Side-chain replacements in a minibinder against a bacterial MIP18 family-like protein

The target was a bacterial MIP18 family-like domain-containing protein, with this sequence: MSLPDDTAVLNALSEVIDPEMGVNIVDLGLIYGIERTERGLTVRMTMTSPACPMGAIIEEDVLAELHHLVPGAELAVELVWEPAWTPERMSDKARYILGWEGTA

The starting point was a helical minibinder of 77 residues: SPFEVAVRLFETALRLMMRFAETGSEEDYREAKRAFLEAFSYIRREFPEYGRPLMYIVYFLLRELRRLRRAFQRARR

In silico complex, binder last:
Amino acid sequence: MSLPDDTAVLNALSEVIDPEMGVNIVDLGLIYGIERTERGLTVRMTMTSPACPMGAIIEEDVLAELHHLVPGAELAVELVWEPAWTPERMSDKARYILGWEGTA
Amino acid sequence: SPFEVAVRLFETALRLMMRFAETGSEEDYREAKRAFLEAFSYIRREFPEYGRPLMYIVYFLLRELRRLRRAFQRARR
Repeated sequence: MSLPDDTAVLNALSEVIDPEMGVNIVDLGLIYGIERTERGLTVRMTMTSPACPMGAIIEEDVLAELHHLVPGAELAVELVWEPAWTPERMSDKARYILGWEGTA
Repeated sequence: SPFEVAVRLFETALRLMMRFAETGSEEDYREAKRAFLEAFSYIRREFPEYGRPLMYIVYFLLRELRRLRRAFQRARR
């Protein structure tokens, strides 16, 4: 089976919104990696906080988007906590949306 | 008032979602999505201590919007 490239995966994942921030998880910098096998994809990602109460729902949404993009593939989400997320991982667009004023 | 603005933003987003539900068009999807995100951002900014339940309502409607979009995309195959 032909697996989508990283750009296609990230575009699909940009539909998933963080419920605390209201910004998509790609622009928040939550996607740490996309790992491929012959049979599927594993998305390595984090959350803005280990105490995030909606983490399971975000995972579910990521899997739903991946399943839609690559039906029949073996799909997983791997939550990782190293390196810890910081606001510096956000895109310029996310910083603008959130009113984050340019702290270096 | 900020409450009246939030209500109007929410009503606009729901109307656009209903239109998308009728048309299935990607343009209508994008407009509905934008409207829900605008409502979310306004509530987050204007009601920082008390807006969380409303933000979650908007969030779950966004999940339903995405589910509906995926259903339209599957039907076109």

The site on the target combined a loop, carrying I17, P19, E20, M21 and G22, with the nearby nonpolar residues M54 and I57. Around them lay the acidic E15, E60, D61 and E65, along with H68. The binder faced this surface with its second and third helices.

All structures and binding outcomes here came from computation, and none was measured. Each design was compared with its parent, the best design up to that point.

Design 1. The replacements F40M and S41A, in the second helix, gave higher predicted affinity. The binder's F40 had rested on target residues P19, M21 and G22. M40 kept P19 and G22 and reached I17, while the binder's R44 took up the contact with M21. A flexible methionine may have followed the loop better than a rigid ring. Position 41 made no lasting contact, but alanine favors a helix more than serine does, so either replacement could have contributed. This design became the parent.

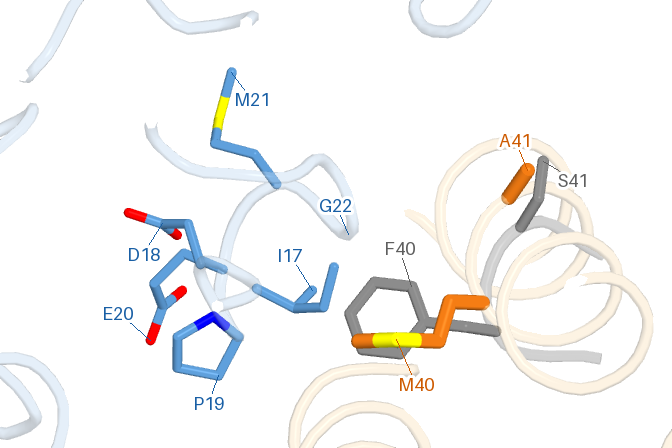
F40M and S41A beside target residues I17, P19, M21 and G22, with old side chains in gray, new ones in orange and the target's residues in blue. These views use one predicted model apiece and draw its polar contacts as dashes; only those that persist from model to model count as bonds in the text.

Design 2. With Y59F, in the third helix, predicted affinity was higher. The tyrosine had lain against the target's I17, P19, M54 and I57 and formed a hydrogen bond to its D61. Phenylalanine gave up that bond and kept the packing. Burying a hydroxyl means stripping water from it, and in these nonpolar surroundings the bond probably did not repay that cost. The design, now carrying F40M, S41A and Y59F, became the parent.

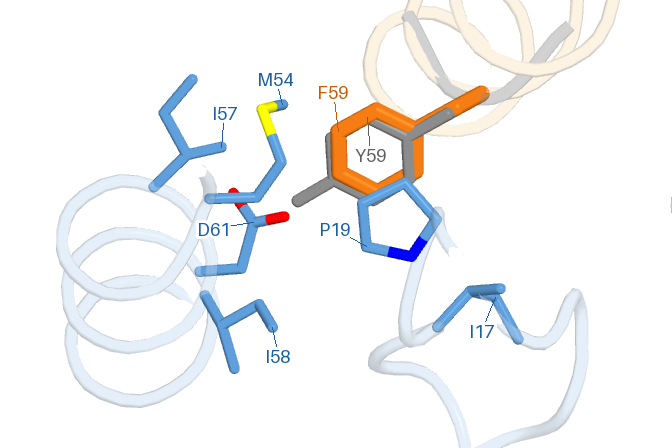
Y59F among target residues I17, P19, M54, I57 and D61.

Design 3. F47M and L65N together left predicted affinity about the same. Binder position 47 sat in a loop and position 65 in the third helix, and neither held a contact with the target before or after. The parent was kept.

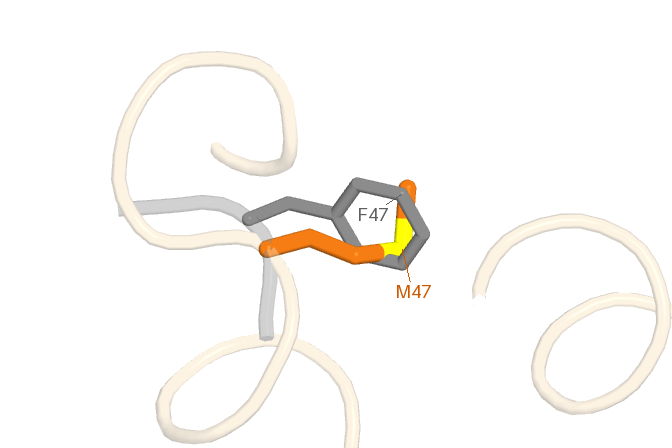
F47M, with no target residue near enough to draw.

Design 4. Predicted affinity was essentially unchanged by F20H, in the binder's first helix. Neither ring engaged the target, which probably explains why a more polar one made little difference. The replacement was not carried forward.

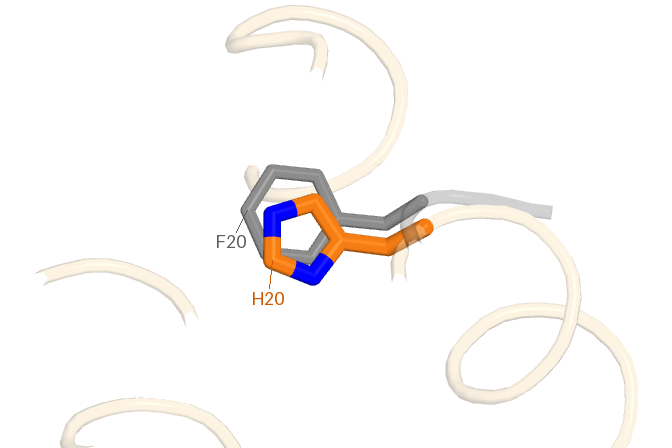
F20H, with no target residue in drawing range.

Design 5. R45K, in the second helix, had no clear effect on predicted affinity. It exchanged one positive side chain for another at a position with no stable target contact, and the parent stayed.

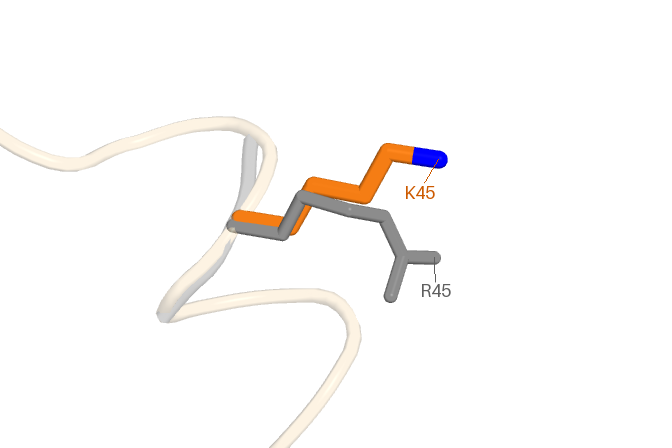
R45K, with no target residue close enough to show.

Design 6. Y29V, in the second helix, made predicted affinity much lower. The binder's Y29 had both leaned on the target's E15 and hydrogen-bonded to it. Valine, short and without a hydroxyl, did neither, and the binder's R66 also stopped packing against E15. The tyrosine may have held this glutamate in place for its other partners. The parent was retained.

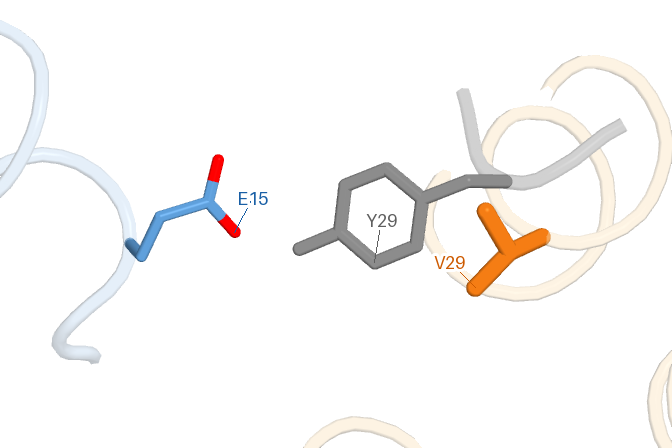
Y29V next to the target's E15.

Design 7. For M18E with Y56M, predicted affinity stayed close to the parent's. Binder position 18, in the first helix, had no target contact either way. Y56, in the third, had covered the target's P19, E20 and M54 and hydrogen-bonded to E20. Methionine kept P19 and M54 but let go of E20, and the binder's F59 and F60 lost touch with M54. These losses do not explain why the prediction held. Neither replacement was adopted.

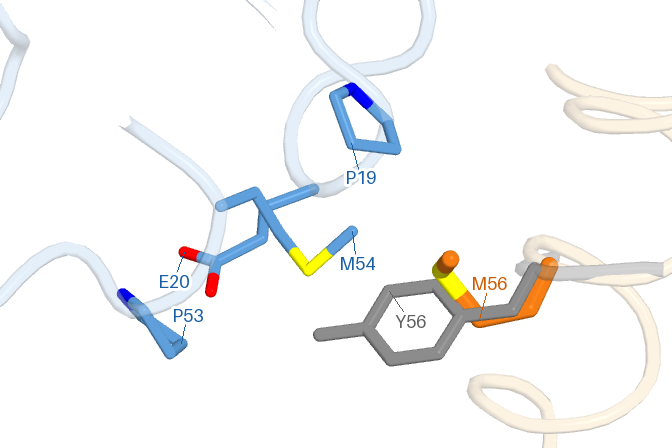
Y56M with target residues P19, E20, P53 and M54.

Design 8. The pair E31A and F36Y, both in the second helix, produced about the same predicted affinity. One removed a charge and the other added a hydroxyl, but neither position engaged the target in either form. The parent remained in place.

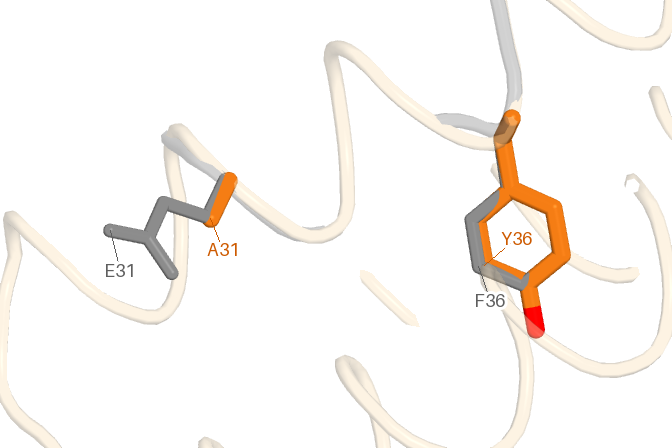
E31A and F36Y, with no target residue near enough to draw.

Design 9. Predicted affinity was much lower with Y29M. Methionine was longer than the valine tried earlier, yet it too replaced neither the tyrosine's hydrogen bond to the target's E15 nor its packing. This time the binder's R69 lost its salt bridge to E15. Both results suggested that a nonpolar side chain was not enough here, although they did not separate the ring's role from the hydroxyl's. Y29 was kept.

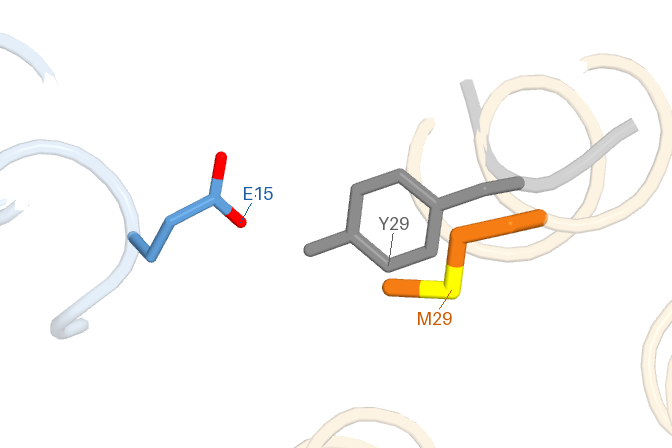
Y29M beside the target's E15.

Design 10. Combining Y56M with L65N led to much lower predicted affinity. The binder's M56 only grazed the target's P19, and the tyrosine's contacts with E20 and M54 were gone. Binder position 65 again made no contact. Each replacement had been tolerated with a different partner, in designs 7 and 3, so neither could be blamed alone. Asparagine is a poor helix former and may have unsettled the third helix, a cost that perhaps showed only without the tyrosine's grip. The parent stood.

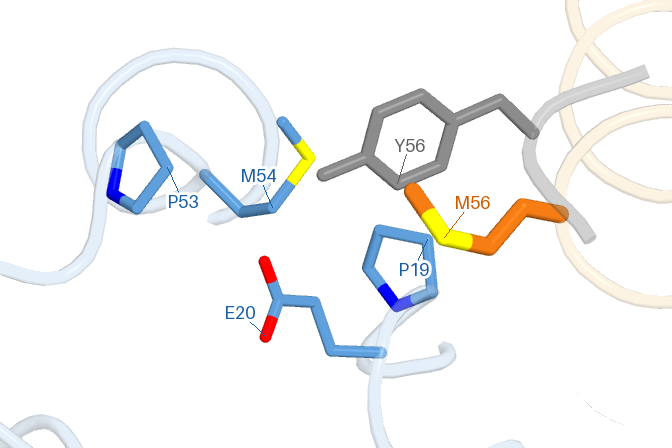
Y56M near target residues P19, E20, P53 and M54.

Design 11. R66K and R77V together lowered predicted affinity. In the third helix, the binder's R66 had formed salt bridges to the target's D61 and E65, packed against E15 and hydrogen-bonded to its backbone. Lysine kept only the backbone bond, plausibly because its single amino group could not span as many partners as arginine's broad guanidinium. At the binder's end, valine lost the hydrogen bond from R77 to the backbone of the target's H68. Either loss could have mattered, and both arginines were retained.

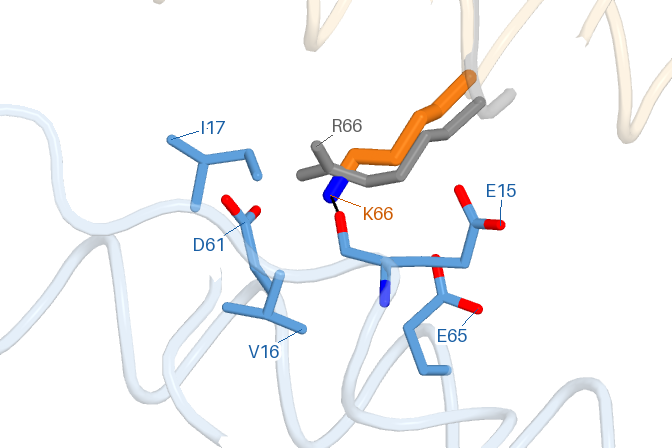
R66K among target residues E15, V16, I17, D61 and E65.

Design 12. Little changed in predicted affinity with S25D, in a loop, and R30Q, in the second helix. The pair made the binder more negative, which might have been unwelcome near an acidic site, but neither position had a lasting contact with it. The parent was unchanged.

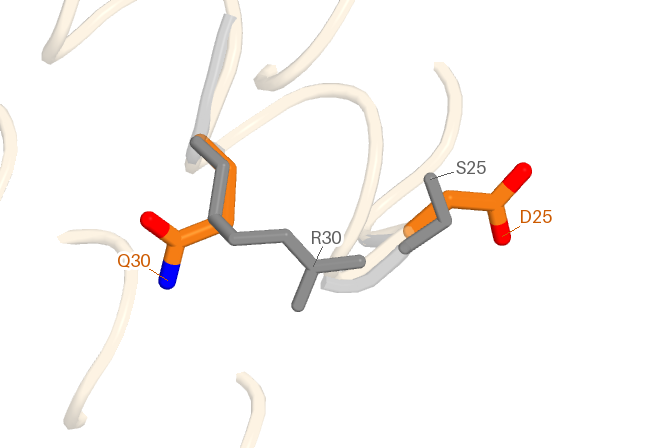
S25D and R30Q, with no target residue in drawing range.

Design 13. R44G, in the second helix, resulted in lower predicted affinity. In the parent, R44 lay along the target's M21 and L98 and donated a hydrogen bond to the backbone of its E20. Glycine lost all of this and may also have loosened the helix. The arginine stayed.

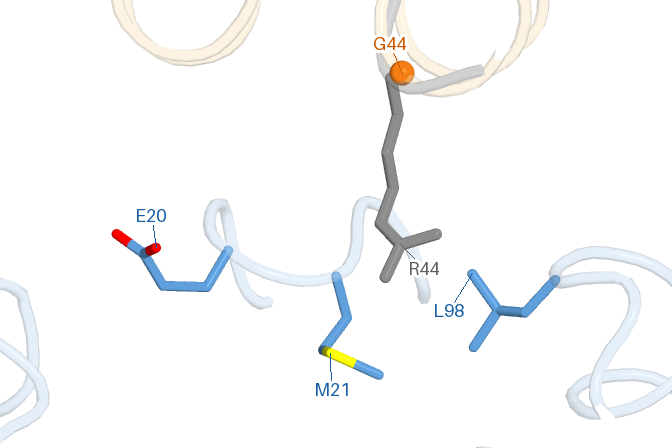
R44G with target residues E20, M21 and L98.

Design 14. With Y29N and L37Q, both in the second helix, predicted affinity was much lower. The binder's Y29 had held the target's E15, and L37 had made a nonpolar contact with the target's I17. No reliable bound arrangement emerged, so the new contacts could not be read. Losing the tyrosine had already been costly on its own, which left the effect of L37Q unknown. Both replacements were dropped.

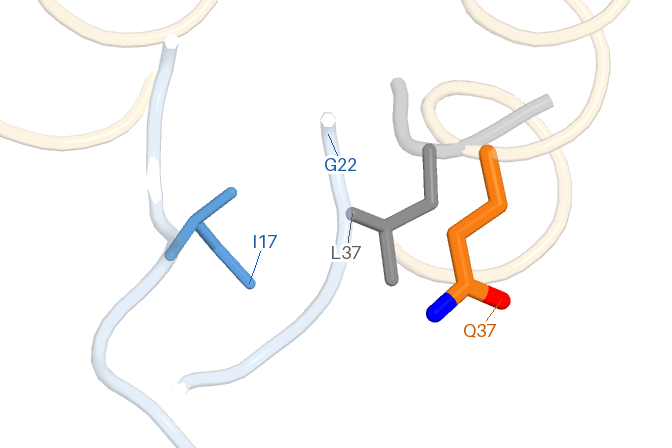
L37Q near target residues I17 and G22, with the variant laid onto the parent's pose.

Design 15. R70E, in the third helix, gave much lower predicted affinity. The binder's R70 had formed a salt bridge to the target's E65 and rested on H68. Glutamate still touched H68 but put a negative charge beside E65, probably turning attraction into repulsion. Elsewhere, the binder's R66 gained packing on the target's D61, while F60 lost the target's I57. The parent was kept.

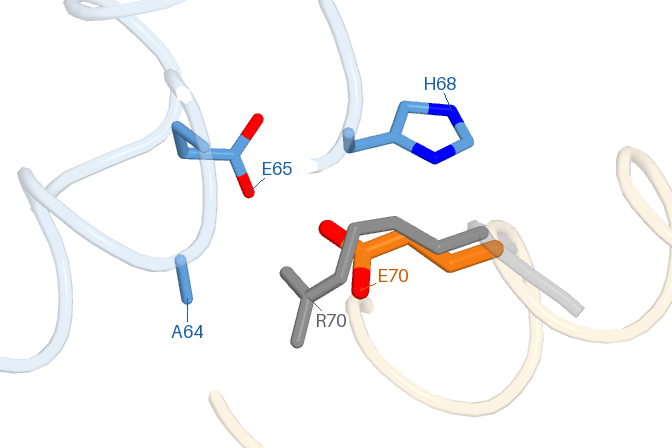
R70E facing target residues A64, E65 and H68.

Design 16. Predicted affinity was much lower for R63M with R70K, both in the third helix. The binder's R63 had packed on the target's I57 and D61 and formed salt bridges to E60 and D61. Methionine retained only I57. K70, by contrast, preserved the salt bridge to the target's E65 and the contact with H68. The lost charge at position 63 was therefore the likelier cause, though neither replacement was tried alone. Neither was carried forward.

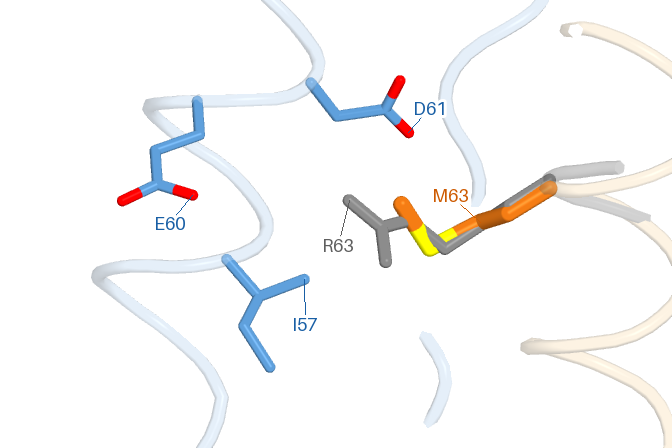
R63M beside target residues I57, E60 and D61.

The best design overall was design 2, carrying F40M, S41A and Y59F. Its predicted affinity was much higher than that of the starting design, and its interface was modelled with confidence. Its sequence was: SPFEVAVRLFETALRLMMRFAETGSEEDYREAKRAFLEAMAYIRREFPEYGRPLMYIVFFLLRELRRLRRAFQRARR

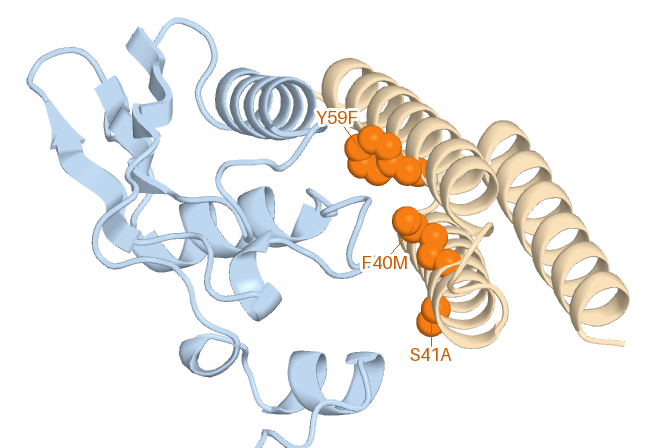
The final complex, with the target in pale blue, the binder in pale orange and the side chains that differ from the start as orange spheres.

Taken together, the predictions favored a nonpolar center with a positively charged rim. In the center, the binder's L37, M40, F59 and F60 covered the target's I17, P19, G22, M54 and I57. Phenylalanine was preferred to tyrosine at position 59, and methionine at 40 was favored together with alanine at 41. Toward the edges, the predictions favored tyrosine at binder position 29, against the target's E15, and less clearly at 56, against its E20.

On the rim, they favored arginine at binder position 44, along the target's M21 and L98, and at 63, 66 and 70, facing its E60, D61 and E65. The evidence for 63 and 66 came only from paired replacements. The binder's K33, R52 and R69 also formed salt bridges but were never varied. The changes to avoid, by these predictions, were removing Y29, stripping the rim of its arginines, placing an acid opposite the target's E65, and combining Y56M with L65N. Designs that altered only positions away from the interface offered no predicted gain.